Designing a minibinder against a histidine kinase N-terminal 7TM domain-containing protein

The target is a histidine kinase N-terminal 7TM domain-containing protein from Haloarculaceae.

Target sequence: MGSLLQVYLLGLSIGAAGCLSLSYVAWRYRPKPGTRPLAGSMLAAAFWLTTTLLSWASTDPTTAMFWRRLTYAGITLDVAFLFLFALEYGGTSGT

Starting binder sequence: PPPSERVAALLRKADAGPPADDADEVIEEAVSVHGEIMAGAAKMEAEVAKDHPERARWVLGHHQ

Predicted structure:
Amino acid sequence: MGSLLQVYLLGLSIGAAGCLSLSYVAWRYRPKPGTRPLAGSMLAAAFWLTTTLLSWASTDPTTAMFWRRLTYAGITLDVAFLFLFALEYGGTSGT
Amino acid sequence: PPPSERVAALLRKADAGPPADDADEVIEEAVSVHGEIMAGAAKMEAEVAKDHPERARWVLGHHQ
Repeated sequence: MGSLLQVYLLGLSIGAAGCLSLSYVAWRYRPKPGTRPLAGSMLAAAFWLTTTLLSWASTDPTTAMFWRRLTYAGITLDVAFLFLFALEYGGTSGT
Repeated sequence: PPPSERVAALLRKADAGPPADDADEVIEEAVSVHGEIMAGAAKMEAEVAKDHPERARWVLGHHQ
């Protein structure tokens, strides 16, 4: 009956592709201040969504926990890059 | 519009050659879409966790 998990996995795949696309978009707007850390943030987000997908797709707890460990790395990088983005974008007057 | 359509629109702008006069609009839209993607994933994860509690213990590390 219902396949909510399958819909979620598909949504994670689409979201990861979306974040990769957003990374490309940010990169294309160089050298606008903040675009490099924003692109990094979007890559970290794609990594986060992909490792989450693999964690939920896993058939045993050991594999699931491996991917979740990597997910935390992605979350940390996303937050770090967004912080750098805010400093560069919000602190720059070069428009 | 859904996040996937907003991403497609941003890709079309980036591929066409980024005009300098809309750079702030594009960046702010990209940040907004990123936030919506991540918020939607978190909401759906909560729903999946309710539907699959044993799997959620593995993935989310919750001990019941």

Every structure and every effect on binding described here is a computer prediction, not a measurement.

Round 1 makes p.Leu11Arg + p.Leu60Met in the starting binder, our first parent. Leu11, in helix 1, lies against target Ser21, Tyr24 and Val25. Leu60, in helix 3, touches target Trp56 and makes a backbone hydrogen bond to Arg68. The pair is predicted to be tolerated, but without a gain the parent stays. Arg11 keeps only Tyr24 and Met60 only Trp56, which suggests that the lost contacts are dispensable.

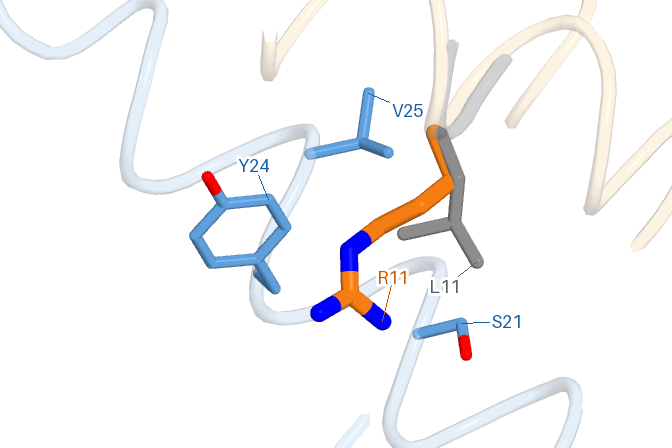
The p.Leu11Arg site with target Ser21, Tyr24 and Val25, showing the old side chain in gray, the new one in orange and target residues in blue. Dashes in these pictures mark polar contacts in a single prediction; a bond that most other predictions lack is treated as absent in the text.

Round 2 tries p.Asp51Glu in helix 2, where the aspartate rests against target Leu4. The design ranks level with the parent and is set aside. Glutamate meets the same leucine with the same charge, and its extra methylene apparently adds little.

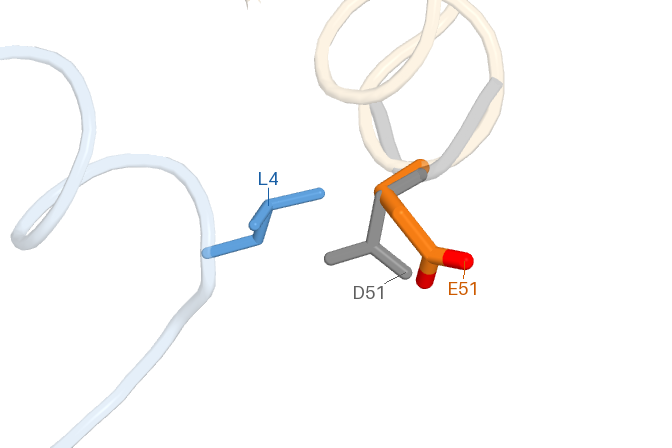
Binder mutation p.Asp51Glu beside target Leu4.

Round 3 combines p.Lys13Leu + p.Glu28Arg. Lys13, in helix 1, grazes target Tyr29, while Glu28, in helix 2, leans on target Tyr89 and hydrogen-bonds to it. The ranking hardly moves, so neither is kept. Leu13 and Arg28 only brush their respective tyrosines, and the hydrogen bond therefore seems to matter little.

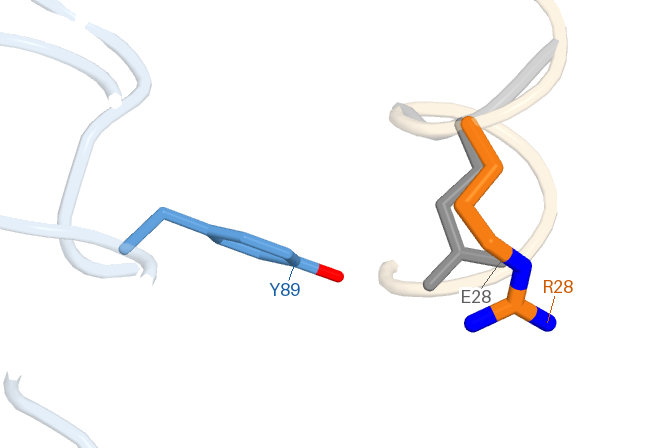
Binder mutation p.Glu28Arg beside target Tyr89.

Round 4 introduces p.His34Lys + p.Trp58Met. His34, in helix 2, touches target Met42 and hydrogen-bonds to Asp78. Trp58, in helix 3, covers target Thr59, Asp60 and Pro61. This design ranks higher and becomes the parent. Lys34 retains Met42, hydrogen-bonds to target Ser41 and forms a salt bridge with Asp78, while Met58 adds target Ala64 to the tryptophan's partners. Pairing a long, positive side chain with the aspartate is a plausible source of the gain, although either mutation could be responsible.

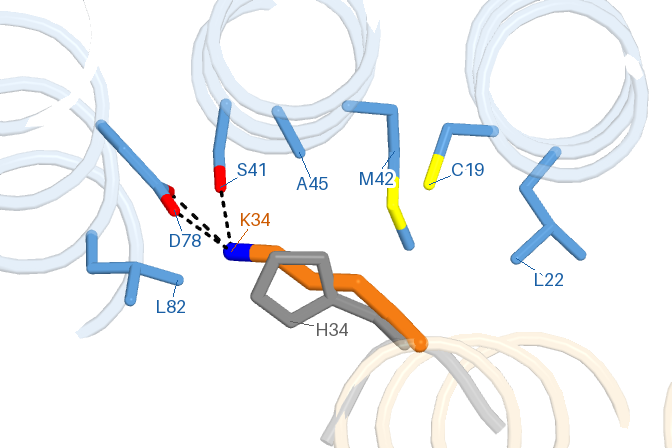
Binder mutation p.His34Lys among target residues including Ser41, Met42 and Asp78.

Round 5 places p.Val26Tyr + p.Glu45Trp in helix 2. Val26 contacts target Tyr29, and Glu45 lies against target Tyr8 and Trp56, hydrogen-bonding to both. The combination is predicted to be severely damaging and is dropped. Both new rings keep the old neighbors, but the hydrogen bonds vanish. Binder Ile27 gains target Tyr29, while binder Met58 and Leu60 lose target Asp60 and Trp56, respectively. Tryptophan cannot accept hydrogen bonds as a carboxylate does, which may explain the fall, though Tyr26 could share the blame.

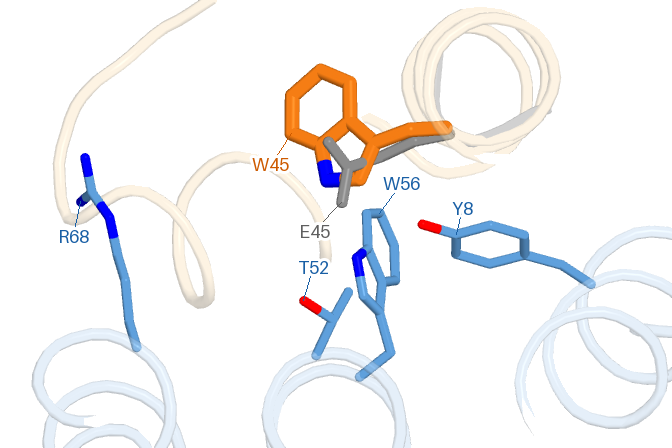
Binder mutation p.Glu45Trp with target Tyr8, Thr52, Trp56 and Arg68.

Round 6 makes p.Val31Ile in helix 2, where valine sits against target Leu38 and Phe85. The mutation is predicted to be neutral, and the parent stands. Isoleucine keeps both hydrophobic partners, so its added carbon seems to find nothing new. Binder Glu28 loses its hydrogen bond to target Tyr89 at no evident cost.

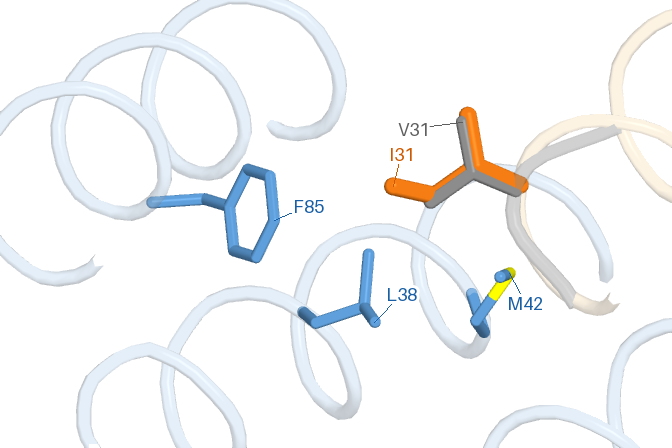
Binder mutation p.Val31Ile with target Leu38, Met42 and Phe85.

Round 7 tests p.Met44Leu, at a helix 2 position touching target Leu4 and Tyr8. It is expected neither to help nor to hurt, and is not adopted. Leucine holds Tyr8 and trades Leu4 for target Val7, apparently an even exchange of nonpolar contacts.

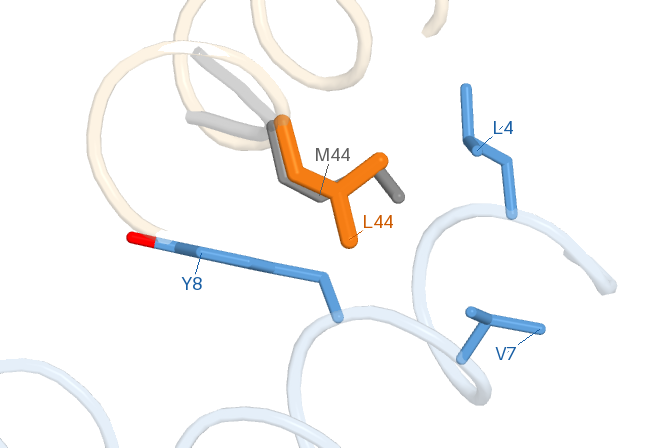
Binder mutation p.Met44Leu with target Leu4, Val7 and Tyr8.

Round 8 pairs p.Lys13Pro + p.Asp51Asn, changing the lysine that skims target Tyr29 and the aspartate beside target Leu4. The result ranks far lower and is discarded. Asn51 still meets Leu4, but Pro13 has no stable partner, and binder Ala14 loses its packing against target Val25 and Arg28 along with its backbone hydrogen bond to Arg28. Since leucine was tolerated at position 13, the likely cause is proline itself, which lacks an amide hydrogen and can distort helix 1.

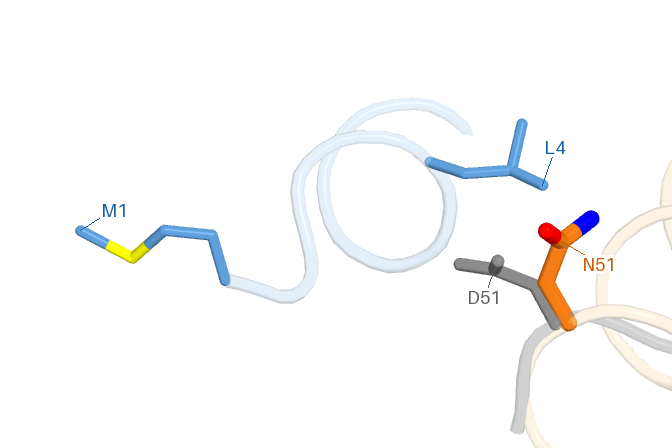
Binder mutation p.Asp51Asn with target Met1 and Leu4.

Round 9 brings p.Glu47Gly to helix 2, removing a side chain that only just reaches target Leu4. The change is predicted to be tolerated, leaving the parent in place. Glycine is equally marginal to the interface, so there was probably little here to lose.

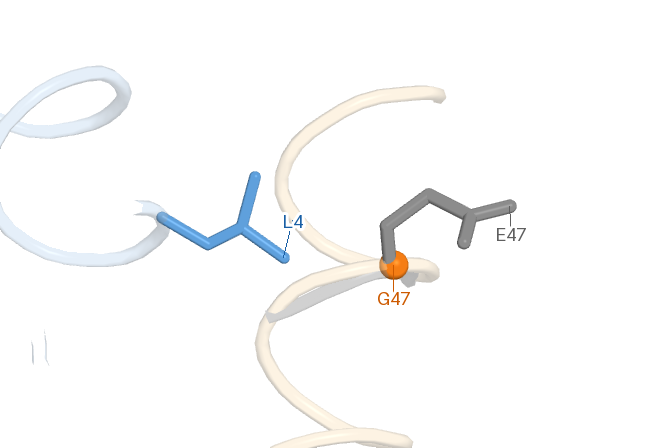
Binder mutation p.Glu47Gly near target Leu4.

Round 10 applies p.Val31Phe + p.Asp51Phe. Val31 contacts target Leu38 and Phe85, and Asp51 contacts target Leu4. The rank is essentially unchanged, and neither is carried forward. Phe31 keeps Phe85 and swaps Leu38 for target Leu82, while Phe51 stays on Leu4. Elsewhere, binder Ile37 gains target Gly18 and binder Val48 loses target Leu5. Both sites seem to have room for a ring without rewarding it.

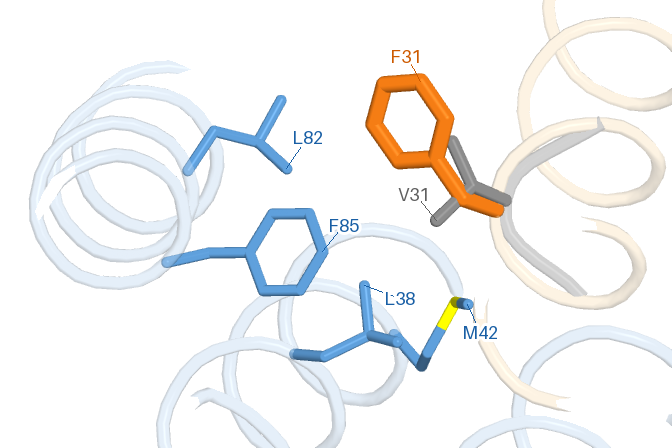
Binder mutation p.Val31Phe with target Leu38, Met42, Leu82 and Phe85.

Round 11 makes p.Asp24Phe early in helix 2, where aspartate forms a salt bridge with target Lys32 and a hydrogen bond with Tyr89. The design ranks alongside the parent, which is retained. Phe24 gives up both polar links and lies against Tyr89. Binder Pro18 also loses target Arg28 and Tyr29, and binder Ile27 loses Lys32. Aromatic packing may offset these losses, or they may simply be minor.

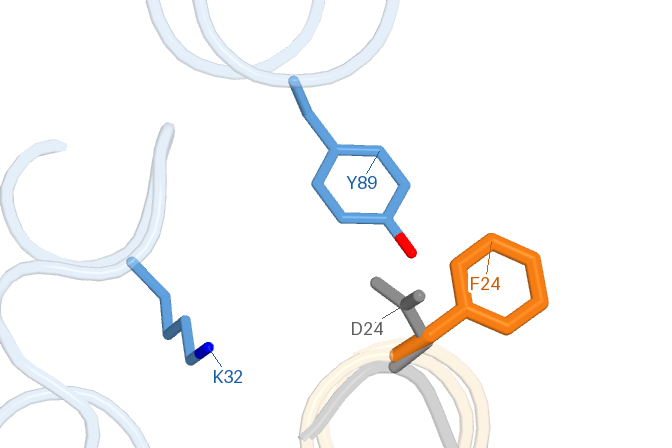
Binder mutation p.Asp24Phe with target Lys32 and Tyr89.

Round 12 tries p.Leu11Gln + p.Ile27Trp. Leu11 touches target Ser21, Tyr24 and Val25, and Ile27, in helix 2, fits among target Lys32, Thr35, Phe85 and Tyr89. Together they are expected to hurt, so the parent stays. Gln11 keeps only Tyr24, as the tolerated arginine did, which points toward position 27. Trp27 spreads onto target Ala26, Tyr29, Pro33, Gly34 and Leu38 but leaves Tyr89, and binder Val31 loses both Leu38 and Phe85. The large ring may win its contacts by displacing a neighbor.

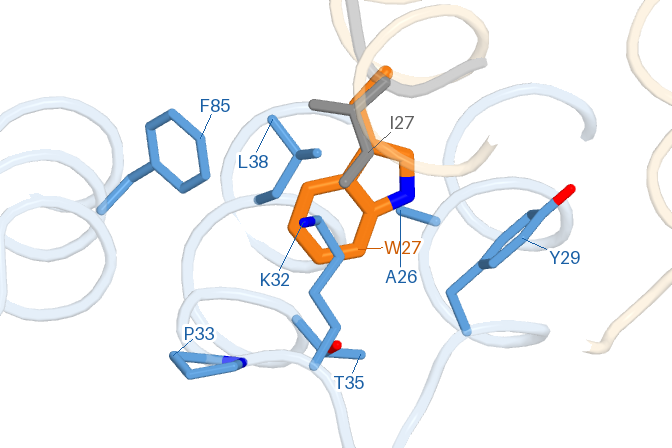
Binder mutation p.Ile27Trp among target residues including Tyr29, Lys32, Leu38 and Phe85.

Round 13 combines p.Lys34Asn + p.Val59Gly. Lys34 engages target Ser41, Met42 and Asp78, and Val59, in helix 3, rests on target Ser55 and Trp56. The pair ranks lower and is rejected. Asn34 retains only Met42, and Gly59 merely grazes target Met65 and Arg68. Binder Glu45 also loses its hydrogen bond to target Tyr8, and binder Met58 loses target Asp60 and Ala64. The missing salt bridge, a loosened helix 3 or both could account for this.

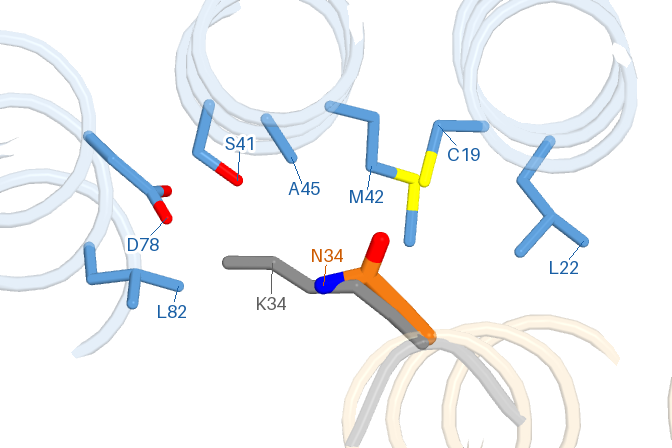
Binder mutation p.Lys34Asn among target residues including Ser41, Met42 and Asp78.

Round 14 tests p.Val31Ile + p.Val59Leu. The first valine touches target Leu38 and Phe85, the second target Ser55 and Trp56. The predicted effect is neutral, and the parent keeps its valines. Both replacements preserve those contacts. Leu59 adds target Ala64 and a backbone hydrogen bond to Arg68, while binder Met58 trades target Asp60 and Ala64 for Met65. The larger side chain seems mainly to redistribute packing along helix 3.

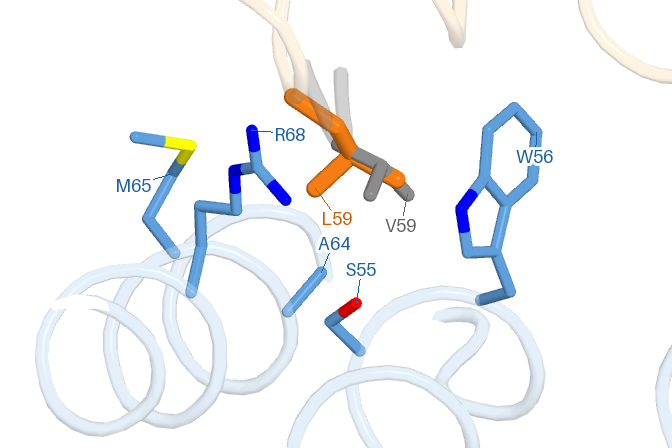
Binder mutation p.Val59Leu with target Ser55, Trp56, Ala64, Met65 and Arg68.

Round 15 introduces p.Ile27Tyr + p.Arg55Tyr. Ile27 contacts target Lys32, Thr35, Phe85 and Tyr89. Arg55, in helix 3, lies against target Leu5 and Trp56 and hydrogen-bonds to the backbone of Trp56 and Ser58. This design ranks far below the parent and is abandoned. Tyr55 reproduces the arginine's contacts. Tyr27 adds target Tyr29, Leu38 and a hydrogen bond to Thr35, but binder Val31 again loses Leu38 and Phe85. The repetition suggests that a ring at position 27 crowds this patch, although losing the charge at position 55 may also matter.

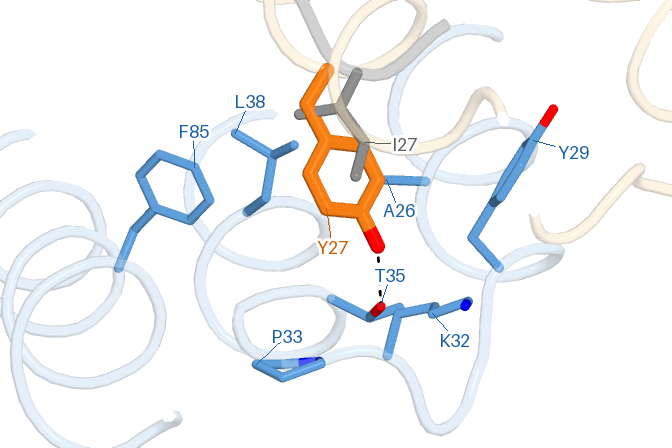
Binder mutation p.Ile27Tyr among target residues including Tyr29, Thr35, Leu38 and Phe85.

Round 16 makes p.Ala30Ile + p.Arg55Lys. Ala30, in helix 2, scarcely reaches target Leu22 and Met42, while Arg55 engages target Leu5, Trp56 and Ser58. The pair is predicted to be advantageous and gives the new parent. Ile30 nestles among target Leu22, Val25, Ala26, Leu38 and Met42. Lys55 keeps the backbone hydrogen bonds and Trp56 packing but loses Leu5. Target Leu38 passes from binder Val31 to Ile27, and binder Glu28 and Lys34 lose their hydrogen bonds to target Tyr89 and Ser41. Filling a hydrophobic hollow is the likeliest benefit, but neither mutation is tested alone.

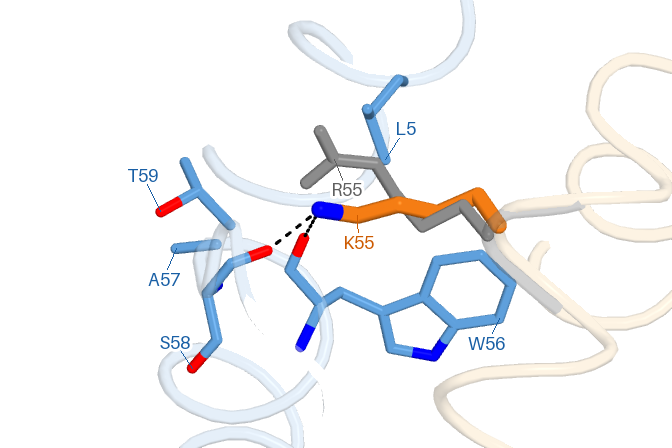
Binder mutation p.Arg55Lys among target residues including Leu5, Trp56 and Ser58.

Round 17 repeats p.Met44Leu in this parent, where methionine touches target Leu4, Val7 and Tyr8. It ranks about the same, and methionine stays. Leucine keeps Val7 and Tyr8, again suggesting that this position need not reach Leu4.

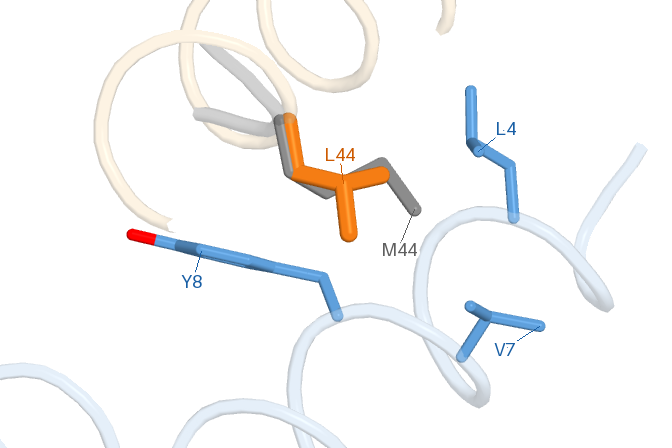
Binder mutation p.Met44Leu beside target Leu4, Val7 and Tyr8.

Round 18 places p.Pro19Asp in the loop between helices 1 and 2, where proline has only glancing contact with target Tyr29. The mutation is expected to help and is kept. Asp19 touches Tyr29 just as lightly, so its contacts do not explain the gain. A change in the loop's flexibility or charge is one possibility.

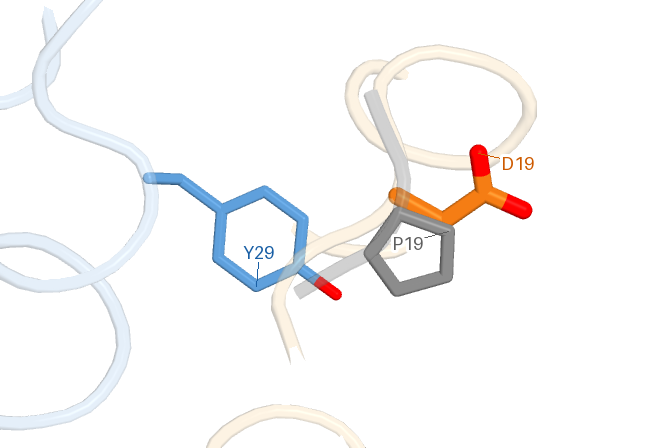
Binder mutation p.Pro19Asp near target Tyr29.

The best design overall carries p.Pro19Asp + p.Ala30Ile + p.His34Lys + p.Arg55Lys + p.Trp58Met. It ranks far higher than the start, and its interface is predicted with confidence.

Final binder sequence: PPPSERVAALLRKADAGPDADDADEVIEEIVSVKGEIMAGAAKMEAEVAKDHPEKARMVLGHHQ

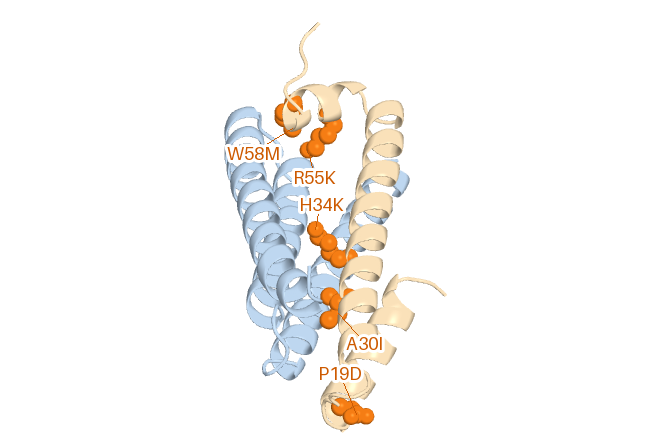
The whole final complex, with the target in pale blue, the binder in pale orange and side chains that differ from the start as orange spheres.

Against this target, the predictions favor a long hydrophobic face on binder helix 2. Branched aliphatic side chains at positions 27 and 30 fit the target surface around Leu22, Leu38, Met42 and Phe85, and binder Val33, Ile37, Met38 and Val48, none of them varied, continue that face. They also favor well-placed polar partners: a positive Lys34 for target Asp78, and a hydrogen-bond acceptor, Glu45, for target Tyr8 and Trp56. On one flank, an unbroken helix 1 holds Ala14 against target Val25 and Arg28, and the following loop does better with aspartate than proline at 19. On the other, binder Lys55 donates hydrogen bonds to the target backbone, while nonpolar residues at 58 to 60 cover the region around target Trp56 and Pro61.

Binder positions 24, 28, 31, 44 and 47 appear permissive toward the substitutions tried. The predictions argue against proline within helix 1, aromatic rings at 27, tryptophan in place of Glu45, and shortening Lys34 and Val59, though each of these warnings is inferred from paired mutations.